# Mutating a minibinder against D-lactate dehydratase

The target is D-lactate dehydratase: MFKEDKESVAFHKDQSALWKNTSKLSDFAGKAKDFAAIFYVGGHGPMFDLALDHESQAIIKEFWEAGKVVSAVCHGPIALANVKLSDGSYLVDSSPVTGFTNVEEDQVQLSKYMPALLEDVLKKNGGKFEKATEPWGEKIVVGKSGRLITGQNPNSAAGVGKAIVEAIKS

The starting minibinder is: SDEDRKRFLRALSERFKPTYLISPDADEEDMEEIAEYLEQLAEILGGRISVEFNDDGSIDVYDEDGNLLFTAN

Predicted complex (target, then binder):
Amino acid sequence: MFKEDKESVAFHKDQSALWKNTSKLSDFAGKAKDFAAIFYVGGHGPMFDLALDHESQAIIKEFWEAGKVVSAVCHGPIALANVKLSDGSYLVDSSPVTGFTNVEEDQVQLSKYMPALLEDVLKKNGGKFEKATEPWGEKIVVGKSGRLITGQNPNSAAGVGKAIVEAIKS
Amino acid sequence: SDEDRKRFLRALSERFKPTYLISPDADEEDMEEIAEYLEQLAEILGGRISVEFNDDGSIDVYDEDGNLLFTAN
């Protein structure tokens, strides 16, 4: 189990536009109306803890069904991959999406240690996976209703951030 | 080694953590903070680093110029 350390808690005590702390995500259940977006920022941690985390999935469903932006970059899309909506469909089904690719995972030599490969999980659940022409290329995918925003790798983070802000202002 | 890769994976996963809740007031400058945080992740995953696995279980990660990027336990 991979958890964020306690130092990041102080980050969101002030009038911050951002909250960062996955171990306290449950404190925000029922509060989607107070925010414009949720953004799952990668690293490999989400592959082990958020993929099947029911509290995380419930909050993503709440954000989506309240009309909010749902977004992720790098490995963060694994948090979205298994989310089901109230009608029983997967959030990602039939939507353009991206995330850290199988080739990129092979290139960092960590494929063997993953409980599942992100690209495969997104495709399995109906996602229309898109990727940059070359590994590590920037790729931002704006999908379903203009509010499902994913980025392939860490080089895509700025582009995802920009897309989130644009979607919030729409 | 296999154990060293597992230690690196753990360190990487704990260092770069994943979830932001975003205010309606957020702007591109707020989002740039996240992007800057992830530029370090991109350098690490791009393989232009060196990693020192210490006997006390800690890991030191250096960029290609020898500057310490972070230490993890």
């Amino acid at each position: 189990m991979f958890k964020e350390d306690k130092e990041s808690v102080a980050f969101h005590k002030d009038q911050s536009a951002l909250w960062k702390n996955t171990s306290k995500l449950s404190d925000f259940a029922g509060k989607a109306k107070d925010f414009a977006a949720i953004f799952y920022v990668g690293g490999h941690g989400p592959m082990f803890d958020l993929a099947l985390d029911h509290e995380s999935q419930a909050i993503i469903k709440e954000f989506w069904e309240a009309g909010k932006v749902v977004s992720a970059v790098c490995h963060g899309p694994i948090a979205l991959a298994n989310v089901k909506l109230s009608d029983g469909s997967y959030l990602v089904d039939s939507s353009p999406v991206t995330g850290f690719t199988n080739v990129e995972e092979d290139q960092v030599q960590l494929s063997k240690y993953m409980p599942a490969l992100l690209e495969d999980v997104l495709k399995k659940n109906g996602g229309k996976f898109e990727k940059a022409t070359e590994p590590w290329g920037e790729k931002i995918v704006v999908g379903k209703s203009g509010r499902l925003i994913t980025g392939q790798n860490p080089n895509s983070a700025a582009g995802v951030g920009k897309a989130i802000v644009e979607a919030i202002k729409s | 080694s296999d154990e060293d890769r597992k230690r690196f994976l753990r360190a990487l996963s704990e260092r770069f953590k994943p979830t932001y809740l975003i205010s309606p007031d957020a702007d591109e400058e707020d989002m740039e903070e996240i992007a800057e945080y992830l530029e370090q992740l991109a350098e690490i995953l791009g393989g232009r680093i060196s990693v020192e696995f210490n006997d006390d279980g800690s890991i030191d990660v250096y960029d290609e110029d020898g500057n310490l990027l972070f230490t993890a336990n």

Every structure and outcome here is a computer model's prediction, and none is a laboratory measurement.

## P18G

P18G, in the binder's first strand, improves predicted binding and becomes the baseline. The proline packs against target V41 and shares a backbone hydrogen bond with it. Glycine keeps only the bond, and binder I22 loses touch with target I164. Lost contacts don't explain a gain, but proline is awkward in strands, so removing it may ease the backbone.

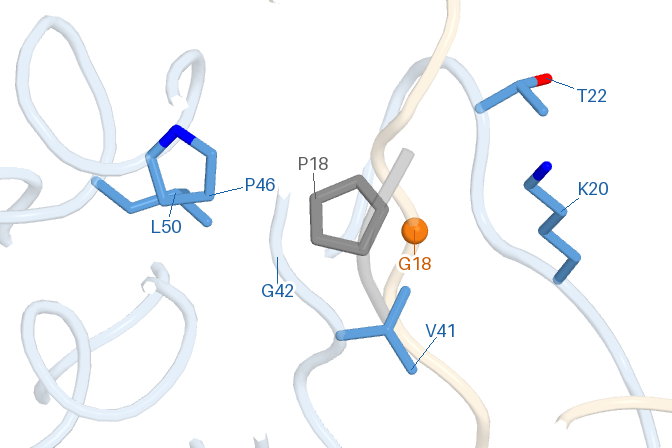
P18G near target V41 and G42, with the old side chain in gray, the new one in orange and target residues in blue. Throughout, dashed lines are the polar contacts of just the one model drawn; only those that persist from model to model count as bonds in the text.

## I22D and E33R

Together, I22D and E33R score far below the baseline, and the model cannot place the binder reliably. Binder I22, in the first strand, packs against target A37 and F39, while E33, in the second helix, only grazes target L18. A charge on that hydrophobic patch is the likelier problem, though the pair can't be separated.

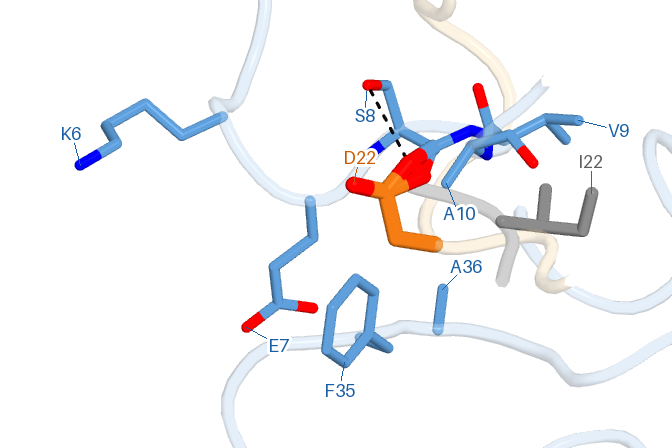
I22D, shown with target residues K6 through A10, F35 and A36.

## M31F

With M31F, in the second helix, predicted binding is improved. Methionine touches target F39 and G161; phenylalanine keeps both and reaches target L18, I164 and V165 as well. Smaller contacts shift elsewhere, but the ring probably helps by filling this hydrophobic hollow more completely. The baseline now carries P18G and M31F.

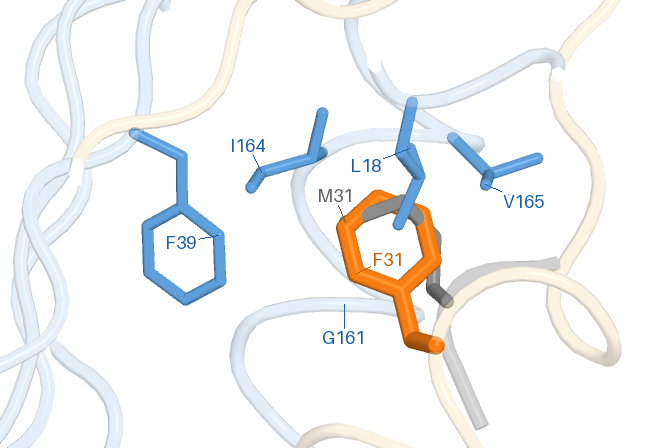
M31F among target L18, F39, G161, I164 and V165.

## L45N

L45N is predicted to weaken binding sharply, so leucine stays. From the second helix, it rests on target H44, V108 and W136. Asparagine loses H44, and binder A35 and A42 lose target A158 and P154, respectively. A polar amide seems a poor match for this largely nonpolar surface.

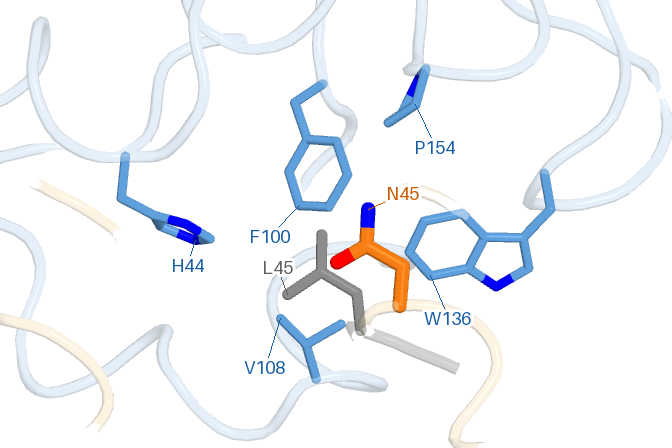
L45N beside target H44, V108 and W136.

## I22M

I22M scores far below the baseline. The binder's strand keeps its backbone hydrogen bonds to target A36 and A37, but the side chain loses target L18 and F39, touching only A37. Hydrophobicity alone is evidently not enough: isoleucine's branched shape may both fit the patch and steady the strand.

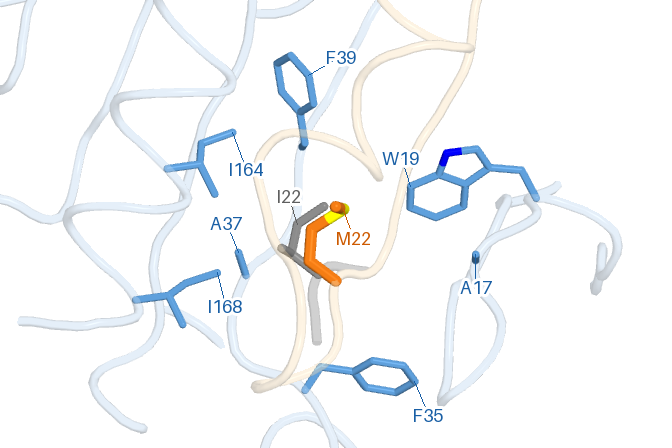
I22M near target A37, F39 and I164.

## K6E and F31M

Combining K6E with F31M reduces predicted binding. In the binder's first helix, position 6 touches target Y113 as either lysine or glutamate. Back at methionine, position 31 gives up target L18, I164 and V165, and binder K17 also loses its salt bridge to target D49. Undoing the earlier gain could account for the drop, leaving the effect of K6E unknown.

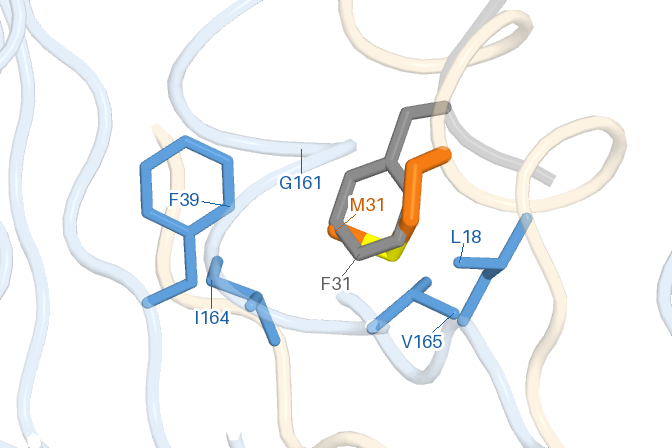
F31M with target L18, F39, G161, I164 and V165.

## L9W

Predicted binding is reduced by L9W. This first-helix leucine nestles among target H44, F48, L110, Y113 and M114. Tryptophan loses H44 and Y113, and binder R5 trades its hydrogen bond to target Q109 for one to Y113. The larger ring may fit badly enough to nudge the helix.

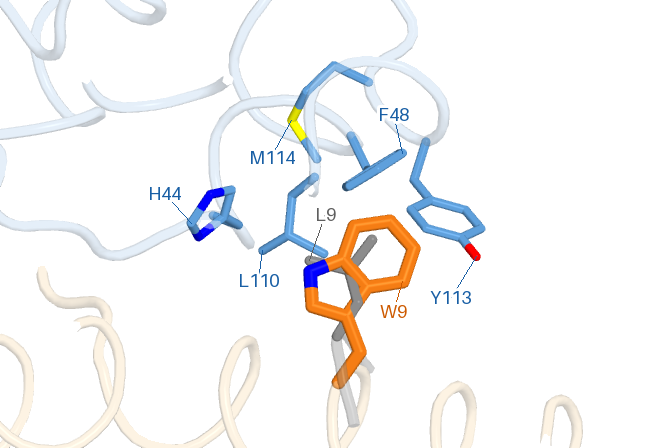
L9W among target H44, F48, L110, Y113 and M114.

## T19V

T19V leaves predicted binding essentially unchanged, and the baseline keeps threonine. Both residues hydrogen-bond through the strand's backbone to target N21 and pack against target F28, I38 and Y40; valine adds target L25. They are similar in shape, which suggests that the hydroxyl matters little.

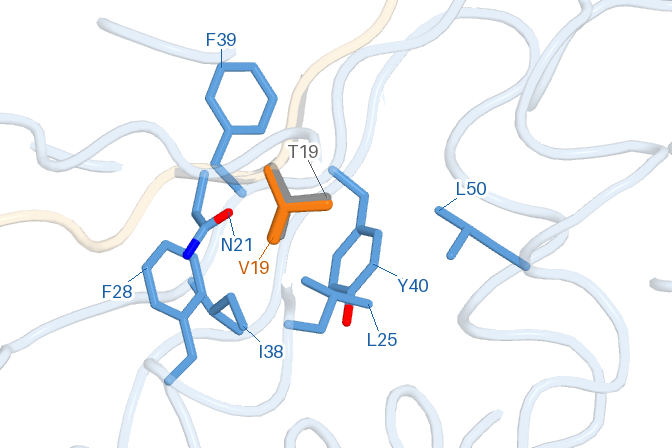
T19V near target N21, L25, F28, I38 and Y40.

## L9V and I22S

The mutant with L9V and I22S scores far below the baseline and has no trustworthy bound position. Valine shortens the first-helix side chain that reaches target F48 and L110, while serine puts a small polar group where the strand meets target L18 and F39. Either could be responsible, although the result fits the other substitutions for binder I22.

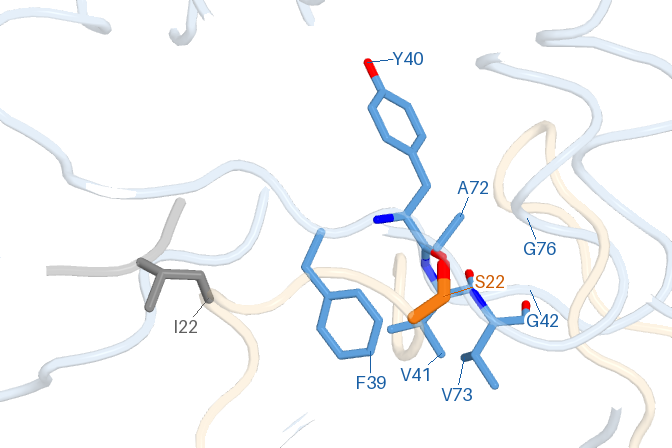
I22S laid onto the baseline's pose, with target F39, Y40 and V41.

## K17H

K17H scores about level with the baseline and is not kept. In the first strand, lysine forms a salt bridge with target D49. Histidine hydrogen-bonds to D49 instead and packs against it and target G45, P46 and L50. The added packing may offset the lost charge pairing.

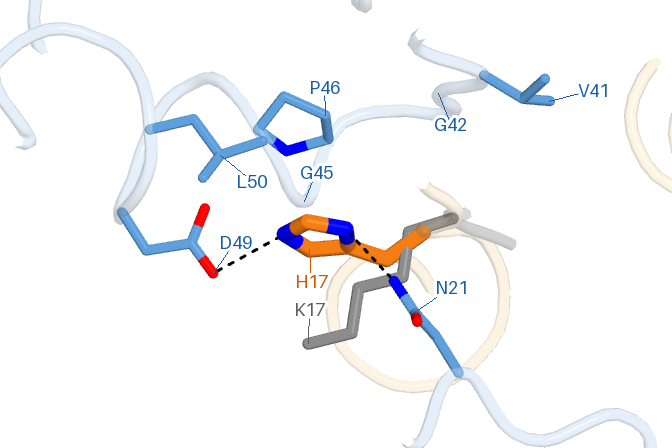
K17H beside target G45, P46, D49 and L50.

## D2E and D27Y

D2E with D27Y is predicted to weaken binding greatly, leaving the binder's placement uncertain. Binder D2, in the first helix, forms a salt bridge with target K112 and a hydrogen bond with target Y113. Binder D27, in a loop, merely brushes target V165. One mutation lengthens an acid and the other swaps an acid for a ring, but the contacts don't explain so large a drop.

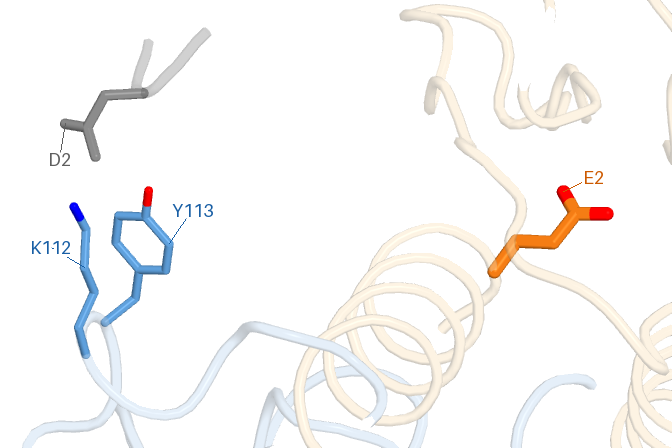
D2E laid onto the baseline's pose, next to target K112 and Y113.

## L21W and L45M

Predicted binding falls when L21W is paired with L45M. In the strand, tryptophan keeps leucine's contacts with target F28, K31, F35, I38 and F63 and adds I59, though binder T19 loses F28. In the second helix, methionine exchanges target H44 for F100. Crowding along the strand or a poorer helix fit could each be the cause.

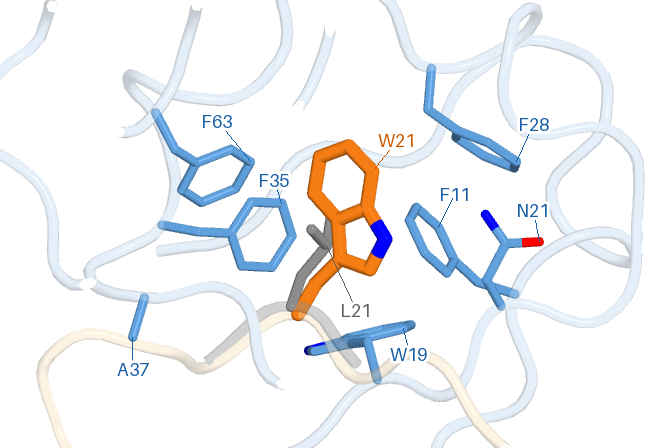
L21W near target W19, F28, F35 and F63.

## S13V and Y20L

S13V plus Y20L scores far below the baseline, with no dependable model of the complex. Binder S13, in the first helix, only skims target H44, G45 and F48. Binder Y20 lies across target L18, K20 and V41, its backbone bonded to target F39. Losing that broad ring may matter, but valine is also a poor helix former.

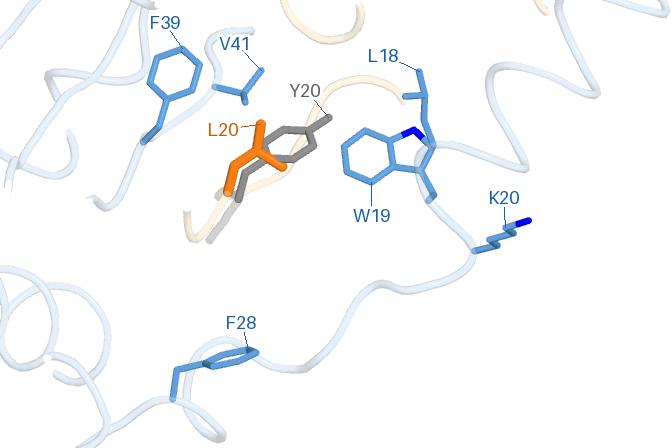
Y20L with target L18, K20, F39 and V41.

## F31W and I34F

Making both F31W and I34F greatly reduces predicted binding, and the model finds no convincing arrangement. These second-helix neighbors both touch target F39, with binder I34 also meeting target V41. Enlarging them together may overfill the space.

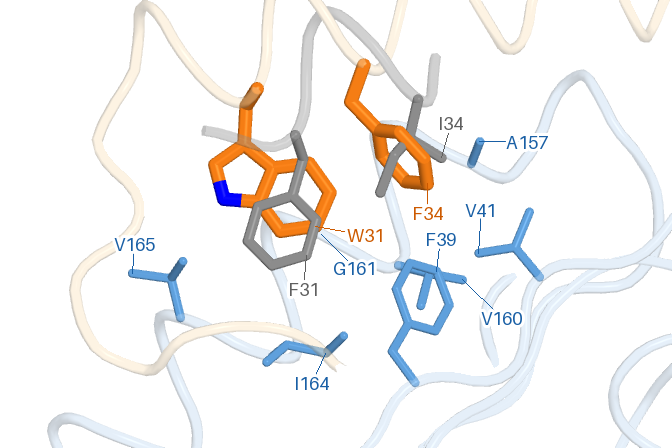
F31W and I34F laid onto the baseline's pose, near target F39, V41, G161 and I164.

## T19W and Y20R

The strand mutations T19W and Y20R together score below the baseline. Tryptophan gains packing on target N21, S23, K24 and L25, but loses target I38 and the backbone bond to N21. Arginine keeps target L18 and the bond to F39 while losing K20 and V41. Binder K17's salt bridge goes too, so the strand seems less well seated, whichever mutation is responsible.

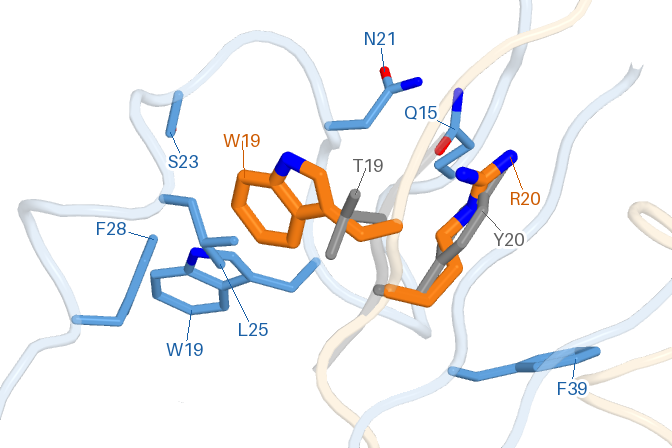
T19W and Y20R near target N21, S23, L25, F28 and F39.

## F16E

F16E, in the loop before the first strand, is predicted to weaken binding. Phenylalanine makes a backbone hydrogen bond to target G43, whereas glutamate only touches that residue. The ring may help hold the loop in a shape that allows the bond.

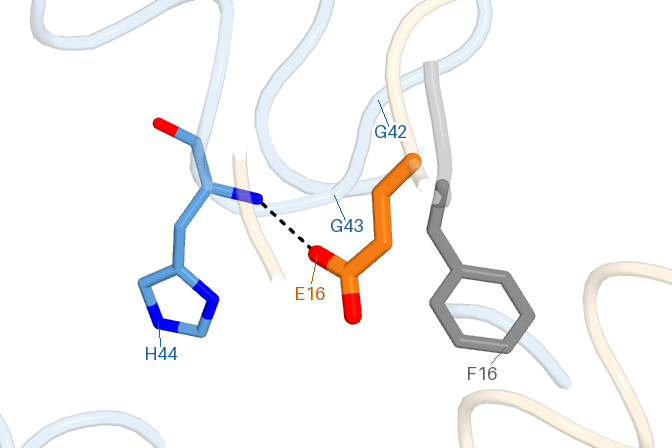
F16E beside target G42, G43 and H44.

## K17R and G46Q

With K17R and G46Q, predicted binding is improved, and both are kept. Arginine preserves the strand's salt bridge to target D49 and adds packing on target G45 and P46. In the second helix, glutamine reaches target W136, where glycine had no lasting contact. Binder Y37 also picks up target V41. Either mutation, or both, may supply the gain.

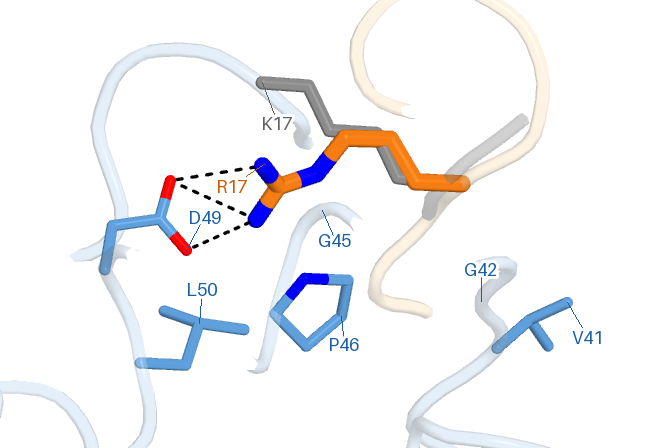
K17R near target G45, P46 and D49.

## What this target wants

The best design carries P18G, M31F, K17R and G46Q, and it scores far above the start with a confidently modelled interface.

Its sequence is: SDEDRKRFLRALSERFRGTYLISPDADEEDFEEIAEYLEQLAEILQGRISVEFNDDGSIDVYDEDGNLLFTAN

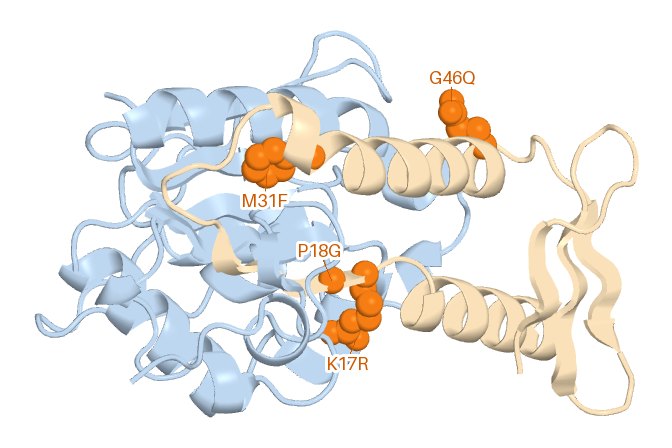
The final complex, with the target in pale blue, the binder in pale orange and the side chains changed from the start as orange spheres.

The predictions favor a binder strand whose backbone, from positions 18 to 22, bonds to target W19, N21, A36, A37, F39 and V41. Glycine beats proline at 18, threonine or valine suits 19, and 22 prefers isoleucine even to methionine. Binder Y20 and L21 are worth keeping, though they were only changed in pairs. Position 17 needs, as far as these mutants show, a partner for target D49, and phenylalanine does better than glutamate at 16.

On the binder's helices, the predictions favor hydrophobic side chains of the right size: leucine at 9 against target F48 and L110, phenylalanine at 31 against target F39 and I164, and leucine at 45 against target H44 and W136, with Q46 alongside. Binder D2 and R5 add polar links to target K112, Y113 and Q109.

Avoid polar residues at binder positions 22 and 45, lost backbone hydrogen bonds, and bulk for its own sake: every mutant that introduces tryptophan scores below its baseline.